# Shaping a nanobody against a SAM-dependent methyltransferase

A histidine sits on a helix of this SAM-dependent methyltransferase from Propionibacteriaceae, offering a binder both a flat ring to rest against and a hydrogen-bonding partner. We follow a nanobody at this site through rounds of swaps, each made on the best design so far, the baseline. Structures and outcomes alike are computed rather than measured, so every change in binding reflects how a prediction model judges that variant's interface.

Target: MSAQRAAAQCWQAIAAVLTGERPEPPARPDWRADSVADWLVSLGWDRQALGERRRHCQQERLVWPDRLPDDLASGLEFARYSALLAEVRRLLGVDGLPSAIHHGPRIIGPAEERLLREVPPHSVQS

Starting nanobody: QVQLVESGGGLVQPGRSLRLSCAASGYLIRLYEMAWYRQAPGKQRELVASITARGKTTYADSVKGRFTISRDNGKNTVYLQMNSLKPEDTAVYYCNVGQRDYWGQGTQVTVSS

Here is the predicted structure of the unmutated complex.
Amino acid sequence: MSAQRAAAQCWQAIAAVLTGERPEPPARPDWRADSVADWLVSLGWDRQALGERRRHCQQERLVWPDRLPDDLASGLEFARYSALLAEVRRLLGVDGLPSAIHHGPRIIGPAEERLLREVPPHSVQS
Amino acid sequence: QVQLVESGGGLVQPGRSLRLSCAASGYLIRLYEMAWYRQAPGKQRELVASITARGKTTYADSVKGRFTISRDNGKNTVYLQMNSLKPEDTAVYYCNVGQRDYWGQGTQVTVSS
């Protein structure tokens, strides 16, 4: 009941903010980042595809990761979600440390982009 | 700047077909789920069809077998082929990117004798 539902909600939340899609998680989701990453890759969201989406959003000044939908945020274990999301992003090469060498700083305001990505630990991110 | 422009609506007799188009700019649609919604007078807006970035489609029960969503990533355009139209399909049809809160003018489809 609740333990598997909590993990499934968390997997969906991670998929939603990284891809904008709401795929159904497998029947027995766990709390391992490599399991979530493998799942996303199986859906076609590998390192290259997520990198393309991130870069496109940066170029078009669209927010990425996407805003977490309200229904997925309700009752979500945010501390576990945040830790899992950070590790999944690291595994898939789209982690929270923005590259200073990407071409955004010369086209757009780099300080604003870095601040948007580097949210203080005590801030709510939904 | 992001824009979604719907076209292809019109007045048609029952049983006929229409093809709706949604031309996108500012979004590279191959990276996003795209959807068609519709809203009839006095009713809530409802999902008609969606297509994921990887091509998986979903349809409302009321349109399965009659409507087909597709995309042309080269033209950055999403289509809704509507066959065997019924008066119940009368609505304003809207294109949507990833369920974001953006609703353009839409395109009117009217199915009437």
């Amino acid at each position: 009941m609740s333990a598997q539902r909590a993990a499934a909600q968390c997997w969906q939340a991670i998929a939603a903010v990284l891809t904008g899609e709401r795929p159904e998680p497998p029947a027995r989701p766990d709390w391992r980042a490599d399991s979530v990453a493998d799942w996303l890759v199986s859906l076609g969201w590998d390192r290259q595809a997520l990198g393309e989406r991130r870069r496109h959003c940066q170029q078009e000044r669209l927010v990425w990761p996407d805003r977490l939908p309200d229904d997925l945020a309700s009752g979500l274990e945010f501390a576990r979600y945040s830790a899992l999301l950070a590790e999944v992003r690291r595994l898939l090469g789209v982690d929270g440390l923005p590259s200073a060498i990407h071409h955004g700083p010369r086209i757009i305001g780099p300080a604003e982009e870095r601040l948007l990505r580097e949210v203080p630990p005590h801030s709510v991110q939904s | 700047q992001v824009q979604l422009v719907e076209s292809g609506g019109g007045l048609v007799q029952p049983g006929r077909s229409l093809r709706l188009s949604c031309a996108a700019s500012g979004y590279l649609i191959r990276l996003y789920e795209m959807a068609w919604y519709r809203q009839a007078p006095g009713k809530q807006r409802e999902l008609v069809a969606s297509i994921t970035a990887r091509g998986k489609t979903t349809y409302a029960d009321s349109v399965k077998g009659r409507f087909t969503i597709s995309r042309d990533n080269g033209k950055n355009t999403v289509y809704l082929q509507m066959n065997s139209l019924k008066p119940e399909d009368t609505a304003v049809y809207y294109c949507n990117v990833g369920q974001r809160d953006y609703w353009g003018q839409g395109t009117q489809v009217t199915v009437s004798s």

Numbering is sequential along each chain, with no antibody scheme. Of the nanobody's binding loops, CDR1 starts against the helix bearing the target's Glu52, Arg53 and His56. CDR2 meets target residues Glu21, Gly44 and Trp45, while CDR3 reaches the target's Asp66.

## Round 1: Tyr32 and Ala53

Swapping tyrosine 32 to phenylalanine in CDR1 and alanine 53 to valine in CDR2 makes predicted binding much stronger, and this becomes the baseline. Phe32 keeps the old ring's contacts with the target's Arg53 and His56 and adds Cys57. Val53, like alanine, touches the target's Trp45 and hydrogen-bonds through its backbone to Glu21. Both side chains are more hydrophobic and may fit more snugly, but neither can be credited alone.

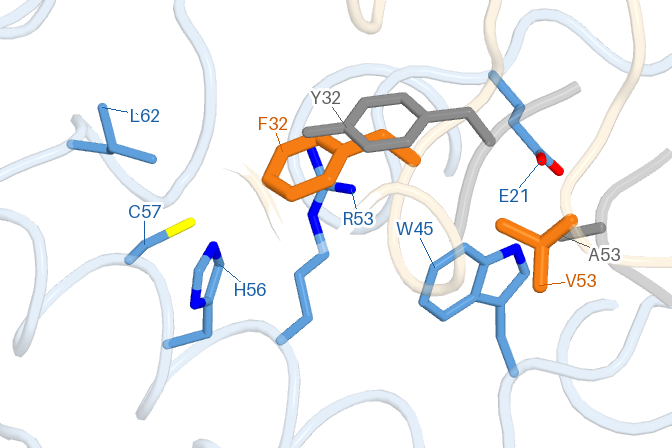
Tyrosine 32 to phenylalanine and alanine 53 to valine, with old side chains gray, new ones orange, and target residues including Trp45, His56 and Cys57 blue. The close-ups each come from a single predicted structure, whose polar contacts are dashed; the text goes by what most predictions agree on, which may be fewer bonds.

## Round 2: Gly26 and Tyr102

With glycine 26 to asparagine in CDR1 and tyrosine 102 to phenylalanine in CDR3, predicted affinity is lower, so the baseline stays. Gly26's backbone hydrogen bond to the target's His56 gives way to a contact with Glu60. Phe102 meets the target's Leu62, where tyrosine has no steady partner. The added contacts may not repay the lost bond.

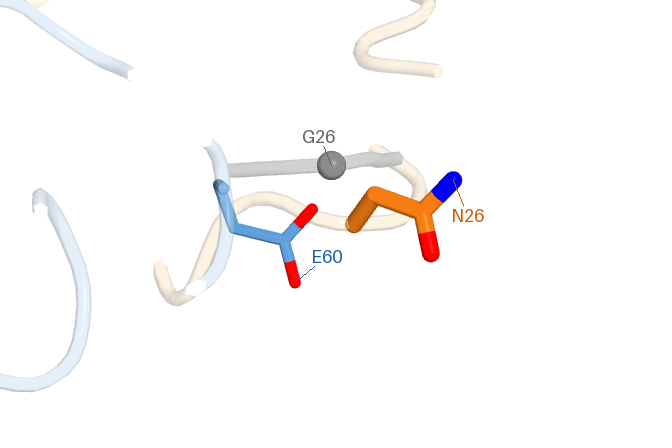
Glycine 26 to asparagine, beside the target's Glu60.

## Round 3: Gly26 and Arg30

Changing glycine 26 to serine and arginine 30 to serine, both in CDR1, is predicted to weaken binding greatly, and neither swap is kept. The nanobody shifts, losing Gly26's hydrogen bond to the target's His56 and Arg30's salt bridge to the target's Glu52. Neither serine finds a lasting contact, and either loss could contribute.

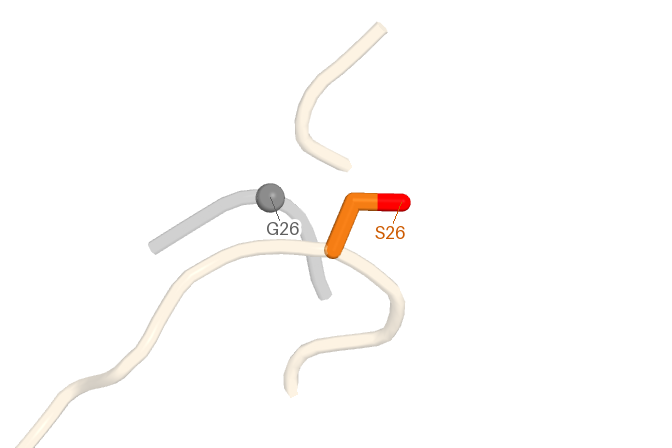
Glycine 26 to serine, with the old binder laid onto the new pose and no target residue near enough to draw.

## Round 4: Leu31 and Asp101

A variant with leucine 31 to glutamate in CDR1 and aspartate 101 to tryptophan in CDR3 is expected to be a much weaker binder and is dropped. In the baseline, Leu31 lies against the target's Glu52 and His56, its backbone hydrogen-bonded to Arg53, while Asp101 has no regular partner. The variant cannot be placed reliably, so its contacts are unknown. Repulsion between the new glutamate and the target's Glu52 is plausible, as is trouble accommodating tryptophan.

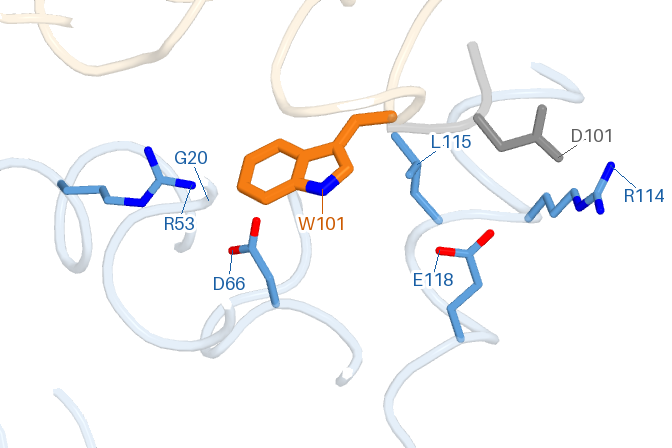
Aspartate 101 to tryptophan, overlaid on the earlier pose with target residues including Arg53, Asp66 and Leu115.

## Round 5: Leu31 and Tyr102

Next come leucine 31 to arginine and tyrosine 102 to phenylalanine. Predicted binding is far weaker, and the baseline holds. No trustworthy arrangement emerges, but arginine would replace leucine's hydrophobic contact with a positive charge near the target's Arg53. This mixed-charge patch may prefer a neutral partner, although each charged swap at position 31 has come with a second change.

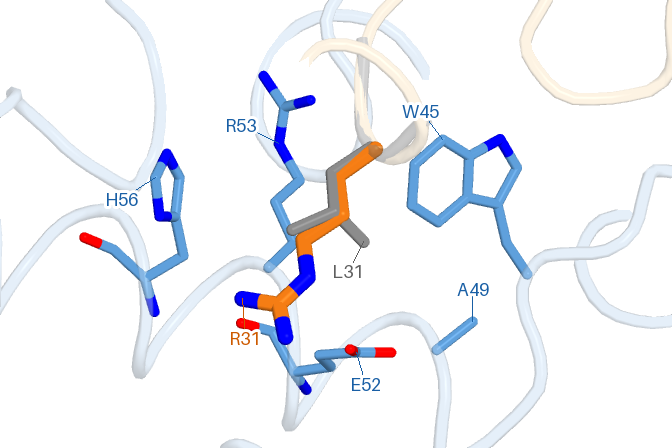
Leucine 31 to arginine, laid onto the earlier pose by the target's Glu52, Arg53 and His56.

## Round 6: Leu28 and Phe32

Within CDR1, leucine 28 to tyrosine and phenylalanine 32 to leucine sharply lower predicted affinity and are discarded. The baseline's Leu28 rests on the target's His56 and hydrogen-bonds to it through the backbone, and Phe32 touches the same histidine. The variant's placement is uncertain. Tyrosine may crowd this spot, or leucine may poorly replace a flat ring.

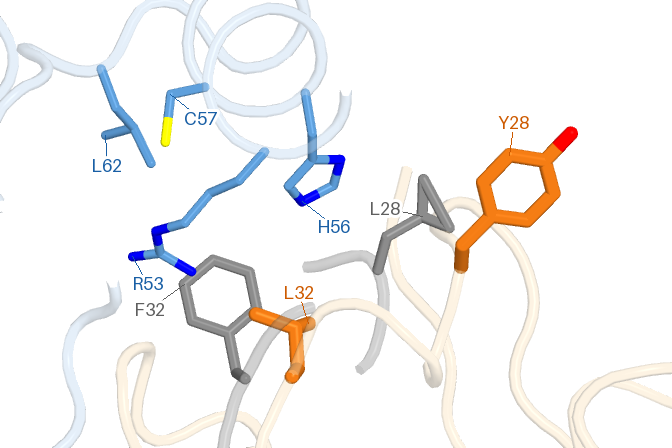
Leucine 28 to tyrosine and phenylalanine 32 to leucine, with the target's Arg53, His56, Cys57 and Leu62.

## Round 7: Gly26 and Arg100

Pairing glycine 26 to aspartate with arginine 100 to lysine in CDR3 gives much weaker predicted binding, leaving the baseline unchanged. Despite sitting near the target's like-charged Arg53, Arg100 forms a salt bridge with the target's Asp66 and a hydrogen bond to its Val63 backbone. Lysine keeps the charge but lacks arginine's broad fan of hydrogen-bond donors, while aspartate may restrict the backbone at position 26. Without a dependable pose, both explanations are guesses.

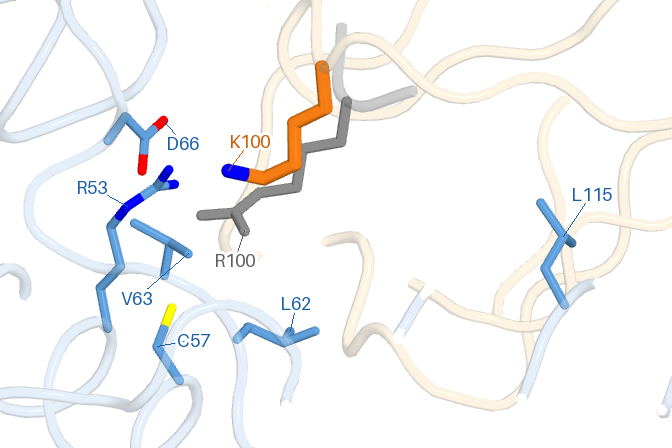
Arginine 100 to lysine, among target residues including Arg53, Val63 and Asp66.

## Round 8: Phe32 and Val53

Taking phenylalanine 32 to alanine and valine 53 to phenylalanine is predicted to weaken binding severely, so both are set aside. The model finds no convincing placement. Alanine removes the ring lying against the target's helix, and phenylalanine may be too large for valine's place beside the target's Trp45.

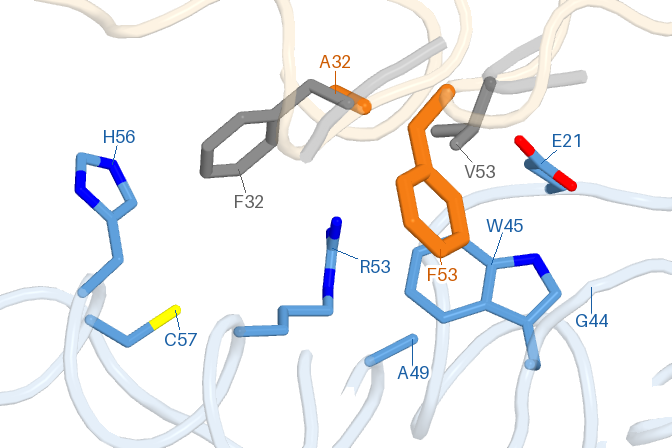
Phenylalanine 32 to alanine and valine 53 to phenylalanine, with target residues including Glu21, Trp45 and His56.

## Round 9: Glu33

On its own, glutamate 33 to leucine in CDR1 raises predicted affinity and joins the baseline. Both side chains touch the target's Glu21, so the likely benefit is keeping that contact without pressing two acids together. The nanobody also shifts, and its Arg54 gains a hydrogen bond to the backbone of the target's Leu43. Even a single swap can act beyond its own position.

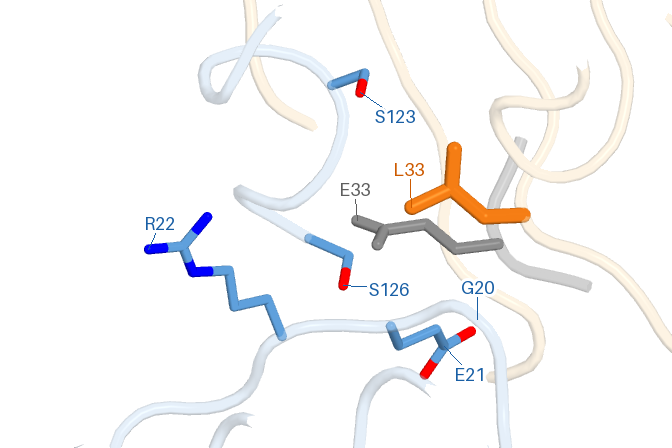
Glutamate 33 to leucine, near the target's Gly20, Glu21 and Arg22.

## Round 10: Leu31 and Leu33

After swapping leucine 31 to arginine and leucine 33 to phenylalanine, predicted binding is much weaker, and both leucines stay. There is no reliable complex to inspect. Arginine may again be unwelcome beside the target's Arg53, which prevents a verdict on Phe33 itself.

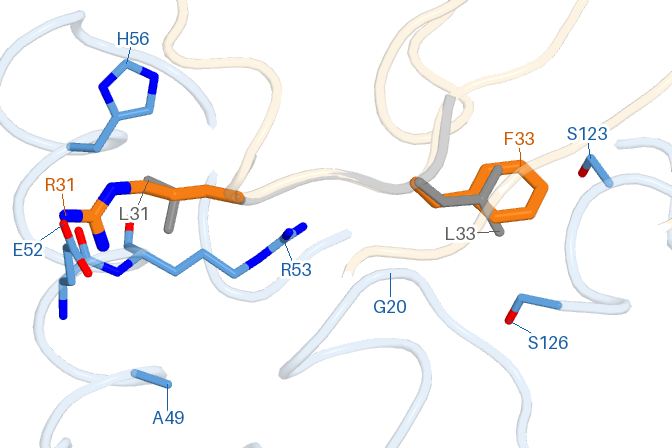
Leucine 31 to arginine and leucine 33 to phenylalanine, superimposed on the earlier pose with target residues including Gly20, Glu52 and Arg53.

## Round 11: Leu33 and Tyr102

The combination of leucine 33 to histidine and tyrosine 102 to tryptophan is expected to make a weaker binder and is not kept. His33 still touches the target's Glu21. As the pose moves, Trp102 meets the target's Leu62 and the nanobody's Tyr27 leaves it. Gln99 in CDR3 gains contacts with target residues Ala16, Gly20 and Pro69. These contacts do not readily explain the decline.

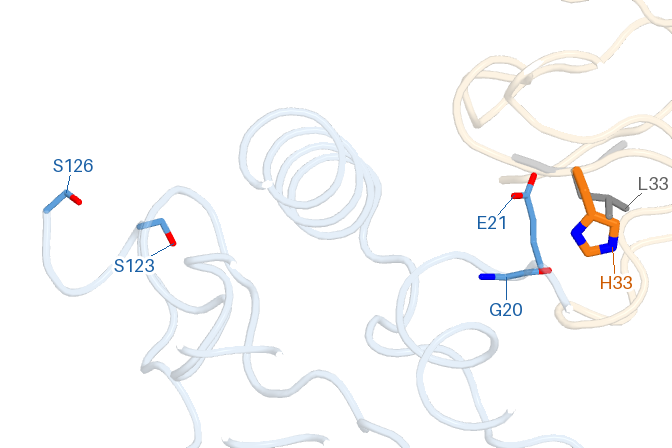
Leucine 33 to histidine, with the target's Gly20, Glu21, Ser123 and Ser126.

## Round 12: Leu31 and Arg54

Swapping leucine 31 to tyrosine and, in CDR2, arginine 54 to phenylalanine is predicted to strengthen binding, and both enter the baseline. Tyr31 preserves leucine's interactions and also lies against the target's Arg53. Phe54 gives up arginine's hydrogen bonds to the target backbone at Ser42 and Leu43, and now touches Trp45 as well as Gly44.

In the shifted pose, Phe32 reaches the target's Leu62 as Tyr27 loosens from it, and Arg30 loses its salt bridge. Broader aromatic contact may outweigh the lost polar bonds, though the two swaps' shares cannot be separated.

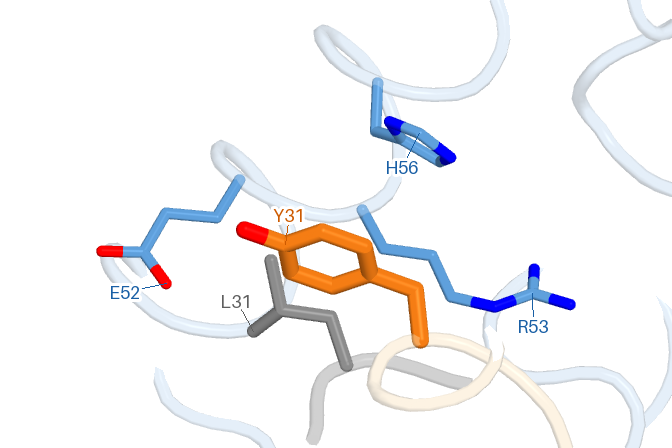
Leucine 31 to tyrosine, alongside the target's Glu52, Arg53 and His56.

## Round 13: Leu28 and Tyr102

With leucine 28 to arginine and tyrosine 102 to arginine, predicted affinity falls and the baseline stands. Arg28 retains leucine's interactions with the target's His56. Tyr102 by now rests on the target's Leu62, a contact that Arg102 loses while the nanobody's Tyr27 regains it. The cost may come from that exchange or from the added positive charge.

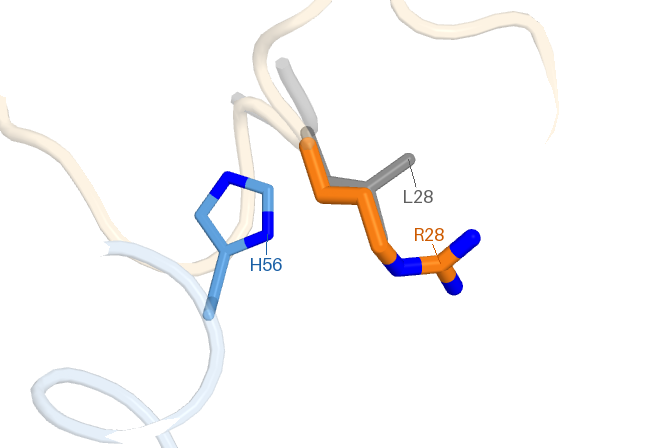
Leucine 28 to arginine, next to the target's His56.

## Round 14: Tyr27

Changing tyrosine 27 to leucine in CDR1 leaves predicted binding about the same, so tyrosine remains. Tyr27 only grazes the target's His56, Glu60 and Leu62, whereas leucine settles against Leu62. That firmer contact apparently adds little.

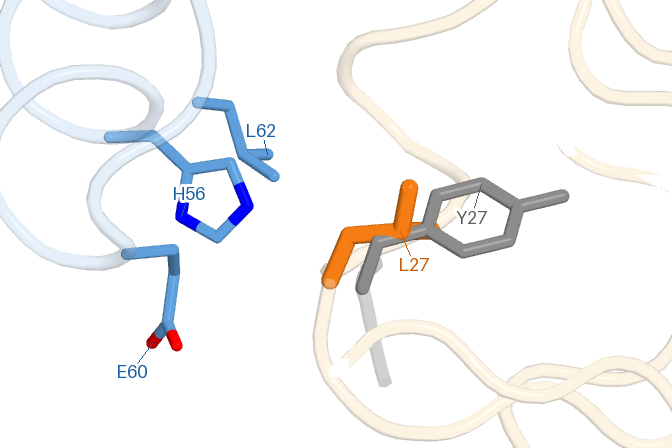
Tyrosine 27 to leucine, with the target's His56, Glu60 and Leu62.

## Round 15: Leu28 and Tyr31

Together, leucine 28 to asparagine and tyrosine 31 to arginine give far lower predicted affinity and are rejected. The variant has no well-defined placement. Both original side chains cover the target's His56, and more polar replacements probably do this poorly. Every variant carrying Arg31 fares badly, whatever its companion swap.

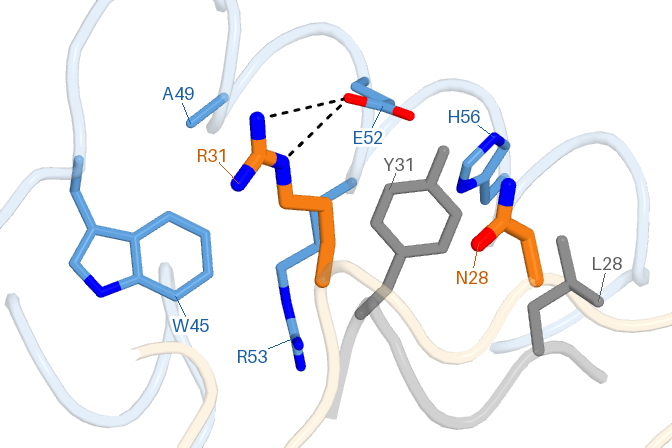
Leucine 28 to asparagine and tyrosine 31 to arginine, near the target's Glu52, Arg53 and His56.

## Round 16: Phe54 and Gly98

Swapping phenylalanine 54 to methionine and, in CDR3, glycine 98 to proline leaves predicted affinity essentially unchanged, and the baseline is retained. Met54 touches the target's Gly44 and Trp45 as phenylalanine does, suggesting a ring is not essential. Pro98 loses glycine's faint contact with the target's Gly20. The pose shifts, drawing Phe32 off the target's Leu62 while Gln99 gains contacts with target residues Ala16, Asp66 and Arg67. These changes may cancel.

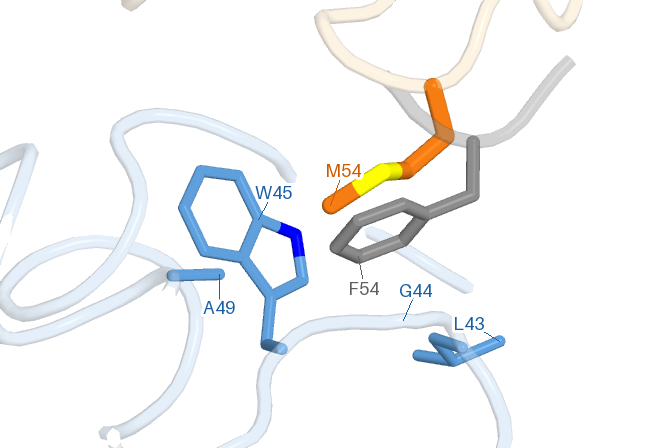
Phenylalanine 54 to methionine, with the target's Leu43, Gly44, Trp45 and Ala49.

## What this target wants

The best design comes from round 12. It carries Tyr31, Phe32, Leu33, Val53 and Phe54, has a confidently modelled interface, and is expected to be a much stronger binder than the start.

Final nanobody: QVQLVESGGGLVQPGRSLRLSCAASGYLIRYFLMAWYRQAPGKQRELVASITVFGKTTYADSVKGRFTISRDNGKNTVYLQMNSLKPEDTAVYYCNVGQRDYWGQGTQVTVSS

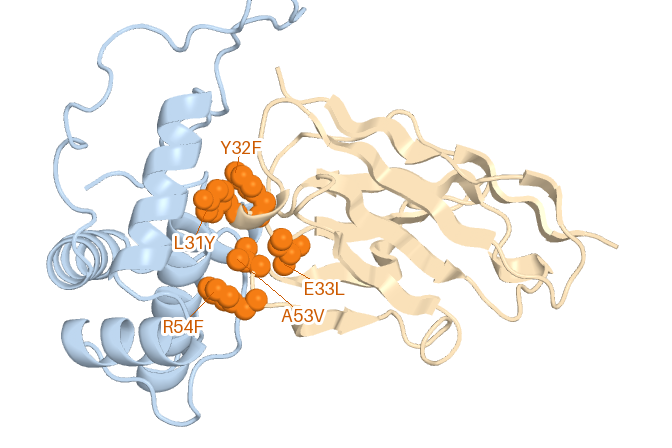
The whole final complex, with the target pale blue, the nanobody pale orange and side chains that differ from the start as orange spheres.

The predictions favor uncharged CDR1 side chains covering the target's helix around Arg53 and His56: leucine at 28, tyrosine or leucine at 31, and phenylalanine at 32. Beside the target's Glu21, they prefer leucine to glutamate at 33, the only gain traced to a single swap. In CDR2, they favor a compact valine at 53 and a larger hydrophobic residue at 54, phenylalanine or methionine, against the target's Trp45. The favored design also keeps Gly26, Arg100 facing the target's Asp66, and Tyr102 on the target's Leu62, while position 27 accepts tyrosine or leucine.

The predictions argue against charge at 31, smaller side chains at 32, a bulky ring at 53, and replacing Gly26, Leu28 or Arg100. These cautions all rest on paired swaps, so each remains an inference about its own position.